# Designing a minibinder against a DUF721 protein

Our target is a DUF721 domain-containing protein from Betaproteobacteria. Its site has two parts: a helical stretch lined with hydrophobic side chains, and a neighbouring surface of strands with exposed backbone and polar groups.

Target sequence: MRGKTQSVTQIIDGATSLSQLQALARDGQNRLQAILPLLPVSMRSLVQSGGVEGDAWCILVPNSAMAAKLRQFLPSLCAHLRTKGWNVQTITVKVINS

Starting binder, 92 residues: SMTEEEILKAKALELKRRVEEFIRKHPEEKEIIELLAKLAKILFTAIELIPIFKPQRATKFGKRVWEALKKFAKEAIEVLEEEIEEAEREFA

The binder's second and third helices hold the target's I11, L18 and L21, while the loop between them reaches the strands. All structures and outcomes here are computed, so experiments could tell a different story. A script chooses the changes, always in the binder, and each trial is compared with the incumbent, the best design so far.

## Trial 1: R57I, E75Q, E78P

We begin with R57I in the loop and E75Q and E78P in helix 3, and predicted binding is about the same. R57 hydrogen-bonds to the target's Q48 and S49 backbone and touches L60; isoleucine gives all that up. Position 75 still grazes the target's I11, and 78 stays clear. The arginine may be dispensable, unless another change compensates. We keep the starting design.

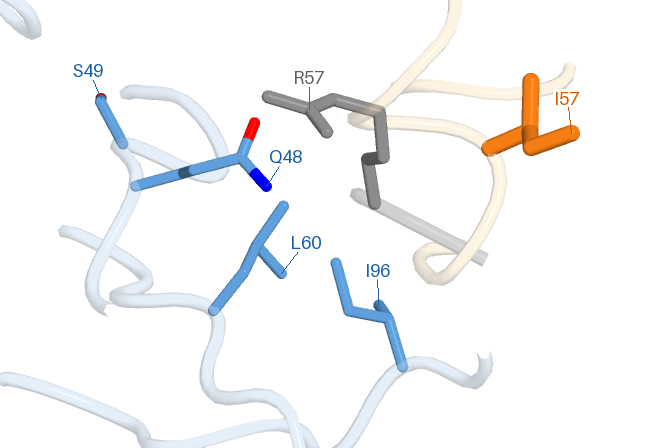
R57I near the target's Q48, S49, L60 and I96, with the old side chain gray, the new one orange and target residues blue. Dashes in these pictures mark polar contacts in a single prediction; the description keeps to bonds found in a majority of the models.

## Trial 2: F72H

F72H, in helix 3, is predicted to weaken binding, and we drop it. Both rings lie against the target's I11, G14 and L18, so the difference is probably chemical: histidine buries polar nitrogens in a hydrophobic patch that suits phenylalanine.

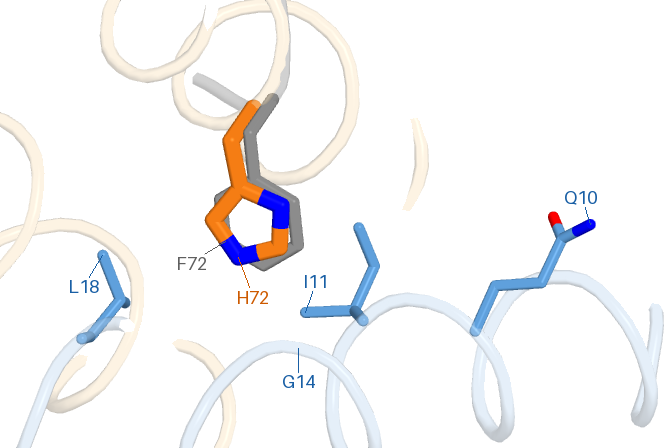
F72H with the target's Q10, I11, G14 and L18.

## Trial 3: P55K

P55K, near the end of helix 2, scores above the incumbent and replaces it. Proline brushes the target's K94, whereas lysine brushes Q48 and L60, and the binder's F61 now reaches the target's L24. Such light contacts explain little; removing proline's backbone constraint may let this region settle better.

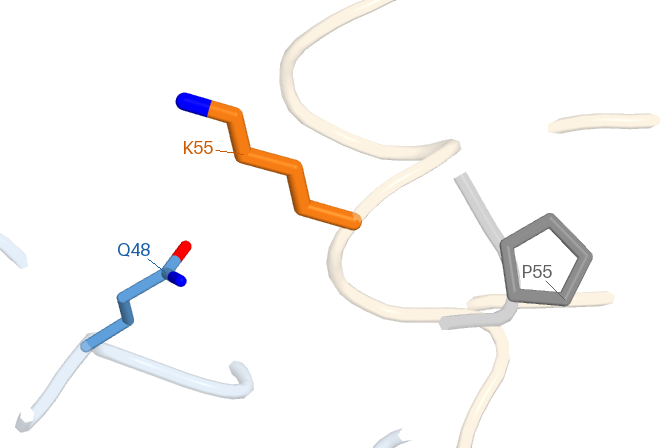
P55K beside the target's Q48, with the old binder laid onto the new pose.

## Trial 4: F61W, A76G, E82Q

F61W, A76G and E82Q, all in helix 3, bring a predicted loss and are discarded. Tryptophan keeps the target's L24 and E53 and adds L21. But glycine lacks the methyl group that rests on the target's I11, and Q82 lets go of the target's K4. Glycine also tends to loosen helices, though we cannot single out a culprit.

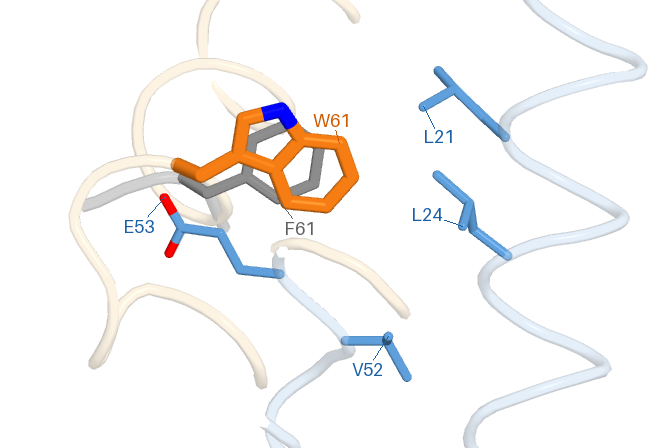
F61W among the target's L21, L24, V52 and E53.

## Trial 5: F53P, F72Y, E83D

With F53P in helix 2 and F72Y and E83D in helix 3, predicted binding is far weaker, and the incumbent stays. The binder cannot be placed reliably, so we know only the old contacts: F53 with the target's L21, F72 with its hydrophobic patch, and E83 with V8 and, through a salt bridge, R2. A helix-breaking proline and a buried hydroxyl are both plausible causes.

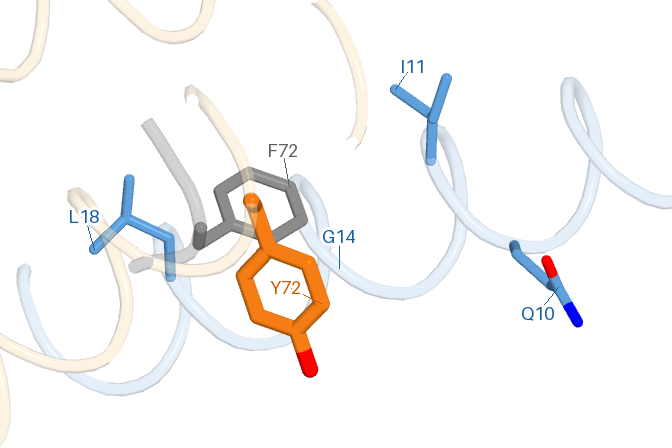
F72Y with the target's Q10, I11, G14 and L18.

## Trial 6: L39W, A46G, Q56H, V79A

Next come L39W, A46G and Q56H in helix 2, with V79A in helix 3. The result is inferior by the score, and we set it aside. H56 stays over the target's G50 and G51, and K55 gains a hydrogen bond to Q48. However, W39 leaves the target's I11, G46 only skims L18, and A79 loses S7, V8 and I11. The binder shifts and sheds further hydrophobic contacts, suggesting that side-chain size matters along this helix.

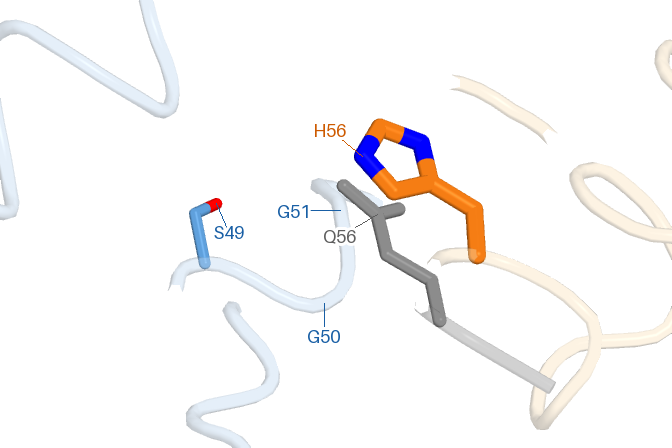
Q56H beside the target's S49, G50 and G51.

## Trial 7: F53Y, Q56Y, A58Y, F61R

F53Y, Q56Y, A58Y and F61R, in and around the loop, are predicted to strengthen binding, and all enter the incumbent. Y53 and Y56 keep their predecessors' contacts and add hydrogen bonds to the target backbone at L21 and G50, respectively. Where A58 hydrogen-bonds to the target's K94, Y58 bonds to the G51 backbone and lies across C58, L60 and K94. R61 trades phenylalanine's packing on the target's L24 and E53 for a salt bridge to E53, and K55 bonds to Q48.

Tyrosine plausibly suits this surface because its ring covers it while its hydroxyl can reach exposed backbone. The credit belongs to the group.

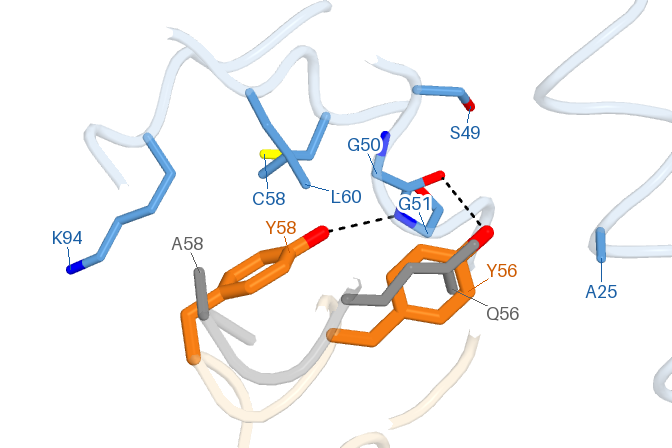
A58Y and Q56Y with the target's A25, S49, G50, G51, C58, L60 and K94.

## Trial 8: E82K

E82K, late in helix 3, leaves the score essentially level, so the incumbent stands. Glutamate hydrogen-bonds to the target's G3 backbone, while lysine finds no lasting partner. That bond, at the target's probably mobile tip, seems to be worth little.

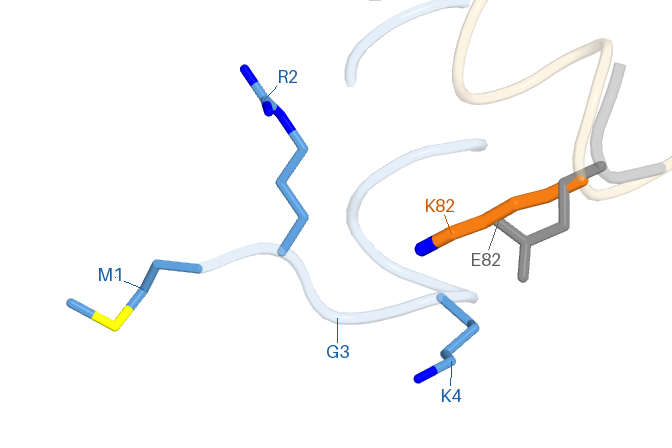
E82K near the target's M1, R2, G3 and K4.

## Trial 9: L35A, L39Y, Y56H

L35A, L39Y and Y56H, all in helix 2, score below the incumbent and are not kept. H56 preserves tyrosine's contacts, including the bond to the target's G50. A35 loses a faint touch on the target's V8 and I12, and Y39 moves from I11 to V8. Other binder residues slip off the target's I11, I12 and L18, so disturbed hydrophobic packing is the likelier explanation.

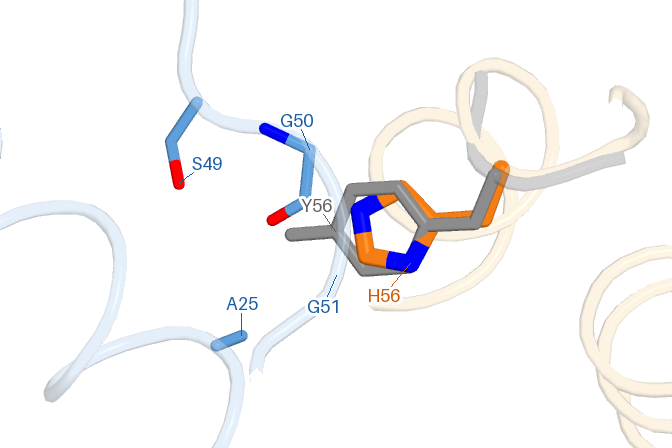
Y56H with the target's A25, S49, G50 and G51.

## Trial 10: Y53L

For Y53L, in helix 2, predicted binding is weaker, so we retain tyrosine. Leucine still touches the target's L21 but has no hydroxyl to bond with its backbone, and the binder's I52 loses the target's A25. Hydrophobic contact alone seems to offer less here than a ring with a hydroxyl.

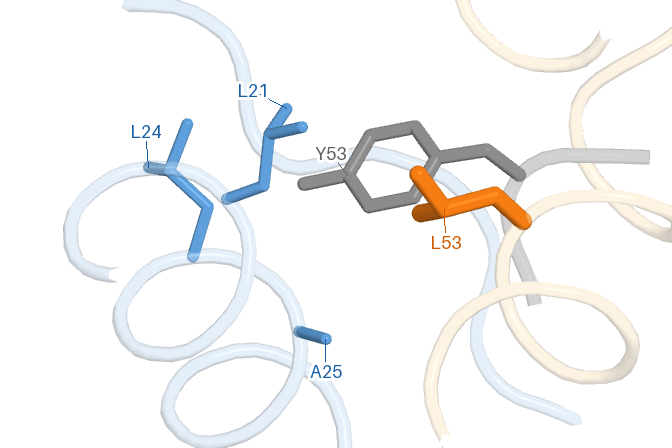
Y53L beside the target's L21, L24 and A25.

## Trial 11: I32T

I32T, early in helix 2, makes no clear difference to predicted binding and is not carried forward. Neither side chain engages the target, which probably explains why a more polar residue is tolerated.

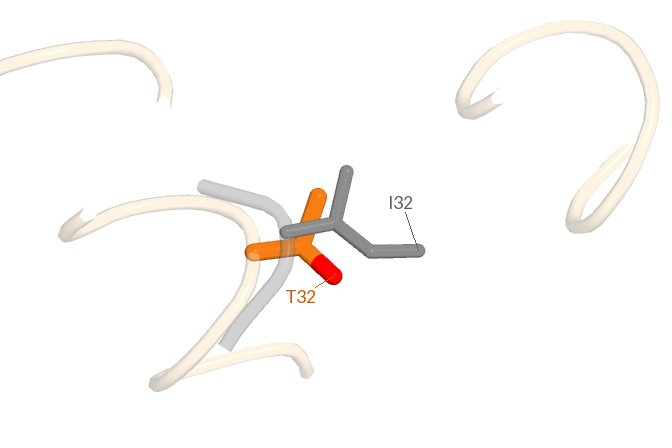
I32T, with no target residue close enough to be drawn.

## Trial 12: A76W, E82F, E83W

A76W, E82F and E83W in helix 3 produce a large predicted loss, and the incumbent remains. The old residues meet the target's I11, G3, R2 and V8; none of the new rings holds any contact. The binder moves, pulling L39 and I42 off the target's I11 while A68 and K71 arrive there. Tryptophan may be too bulky for alanine's place, though the loss of E83's salt bridge could also matter.

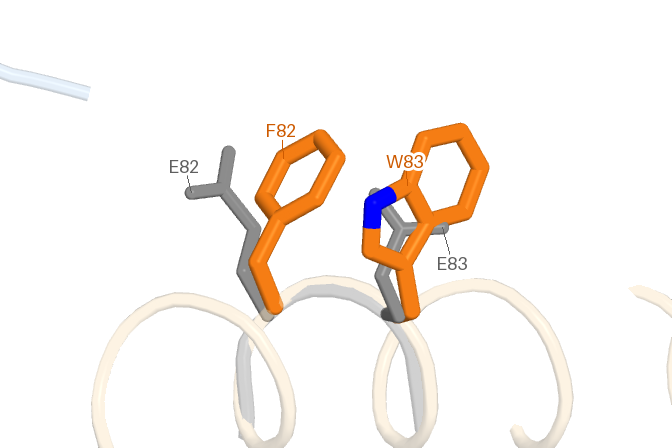
E83W and E82F, with the old binder laid onto the new pose and no target residue close enough to be drawn.

## Trial 13: K11E, T59S, E75R

K11E in helix 1, T59S in the loop and E75R in helix 3 are superior by the score, giving us a new incumbent. The binder's position 11 is away from the interface, and S59 gives up only a light touch on the target's E53. Where E75 grazes the target's I11, arginine lays its long chain against it and hydrogen-bonds to S7. That is the likeliest source of the gain, although it is not tested alone.

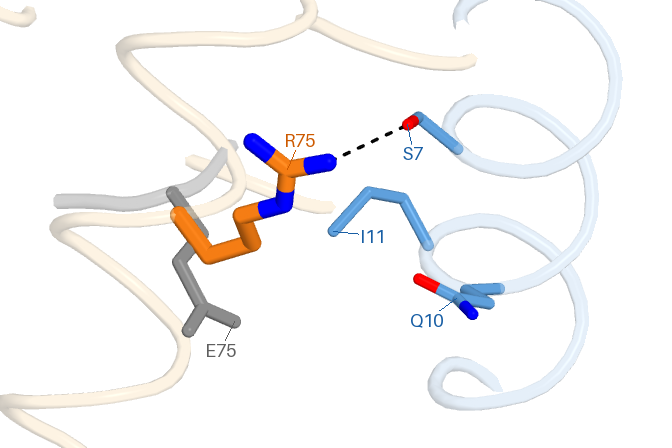
E75R with the target's S7, Q10 and I11.

## Trial 14: Y56Q, Y58E, R75N

Y56Q in helix 2, Y58E in the loop and R75N in helix 3 are predicted to weaken binding, and we leave them behind. Q56 still covers the target's G50 and G51, and even bonds to the G50 backbone. E58, though, loses the bond to the target's G51 and the packing across C58 and L60, merely skimming K94 and V95. The shorter N75 exchanges the target's S7 and I11 for Q6. The contacts point to positions 58 and 75.

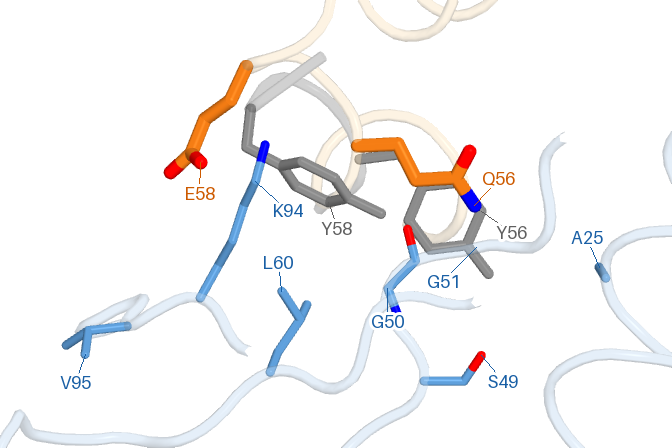
Y58E and Y56Q with the target's A25, S49, G50, G51, L60, K94 and V95.

## Trial 15: L49F

L49F, in helix 2, scores below the incumbent, so leucine stays. Leucine spans the target's L18, L21 and Q22; phenylalanine misses L18, and the binder's Y53 loses its bond to the L21 backbone. The larger, flat ring apparently fits less well and disturbs its neighbour.

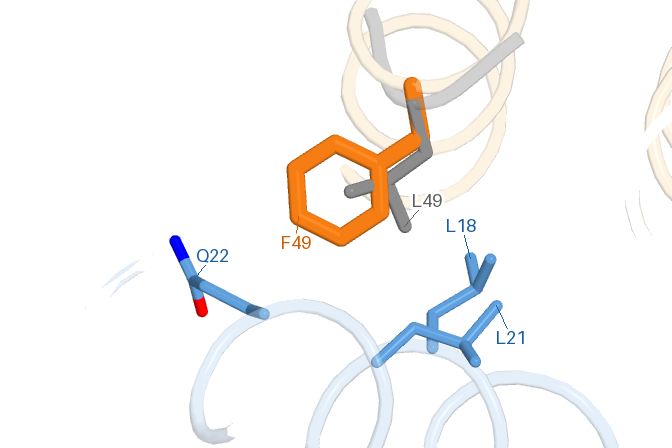
L49F against the target's L18, L21 and Q22.

## Trial 16: E48L, F72P, A76I

With E48L in helix 2 and F72P and A76I in helix 3, the design is far inferior by the score and is dropped. No reliable arrangement of the complex emerges. E48 only brushes the target's Q22 in the incumbent, but F72 and A76 both rest on I11. Proline removes the ring and probably distorts the helix, while isoleucine may crowd alanine's space.

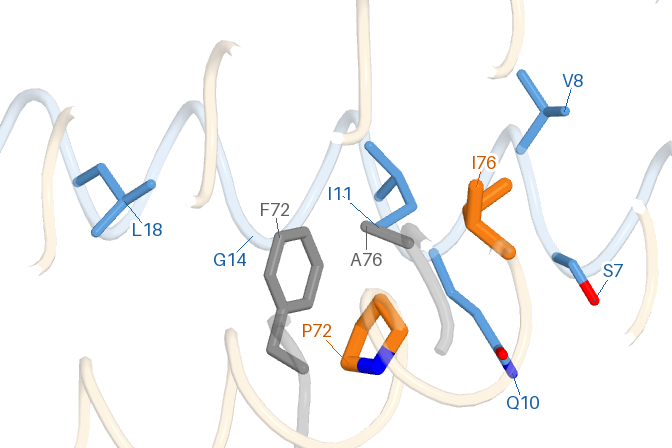
F72P and A76I with the target's S7, V8, Q10, I11, G14 and L18.

## Trial 17: T3S, K9D, V65I

T3S near the binder's start, K9D in helix 1 and V65I in helix 3 score about even with the incumbent, which we keep. Positions 3 and 9 lie outside the interface. Isoleucine meets the target's L21 just as valine does, so there seems to be room for an extra carbon but no reward.

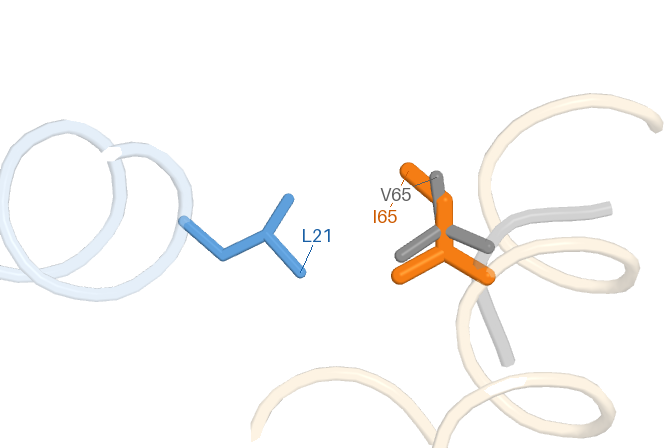
V65I beside the target's L21.

## Trial 18: K55G, Y56M, R61K

K55G and Y56M in helix 2, with R61K in helix 3, give a predicted loss and are not adopted. Glycine forfeits the hydrogen bond to the target's Q48 and just grazes L60. M56 still covers the target's G50 and G51. K61 forms a salt bridge to the target's E53, which the incumbent's R61 now simply rests against, and the binder's E90 gains one to R2. These do not compensate, perhaps because the lost bond and glycine's flexibility cost more.

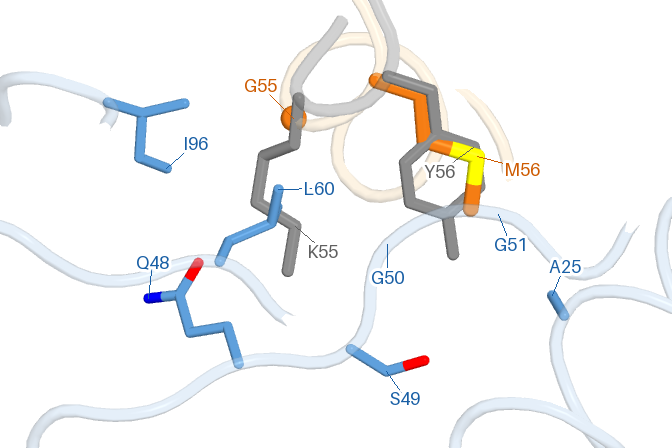
Y56M and K55G with the target's A25, Q48, S49, G50, G51, L60 and I96.

## What this target asks of a binder

The best design comes from trial 13 and carries K11E, F53Y, P55K, Q56Y, A58Y, T59S, F61R and E75R. It scores far above the start, with a confidently modelled interface.

Final sequence: SMTEEEILKAEALELKRRVEEFIRKHPEEKEIIELLAKLAKILFTAIELIPIYKKYRYSKRGKRVWEALKKFAKRAIEVLEEEIEEAEREFA

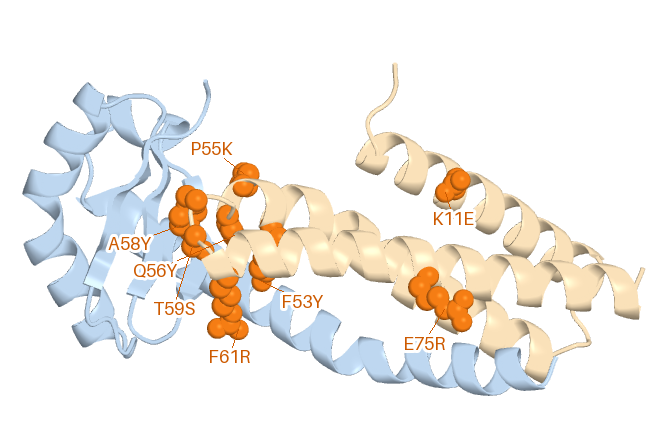
The whole final complex, with the target pale blue, the binder pale orange and side chains that differ from the start as orange spheres.

Around the target's I11, L18 and L21, the predictions favor closely fitted hydrophobic side chains: the binder's L39, I42, A46, L49, V65, L69, F72, A76 and V79. Single changes support leucine over phenylalanine at 49, and phenylalanine over histidine at 72.

At the edges of that core, they favor side chains that both pack and hydrogen-bond: Y53 at the target's L21, Y58 across the strands and R75 at S7 and I11. Lysine is preferred to proline at 55, where it can reach the target's Q48. Arginine at 61 sits by the target's E53, and varied residues at 56 can cover G50 and G51. Of these, only 53 and 55 are tested alone.

On the evidence of combined changes, the predictions argue against proline or glycine in helical contact positions, bulky replacements at 39 and 76, and trimming V79. Positions away from the interface, and the bond to the target's G3, appear to offer little.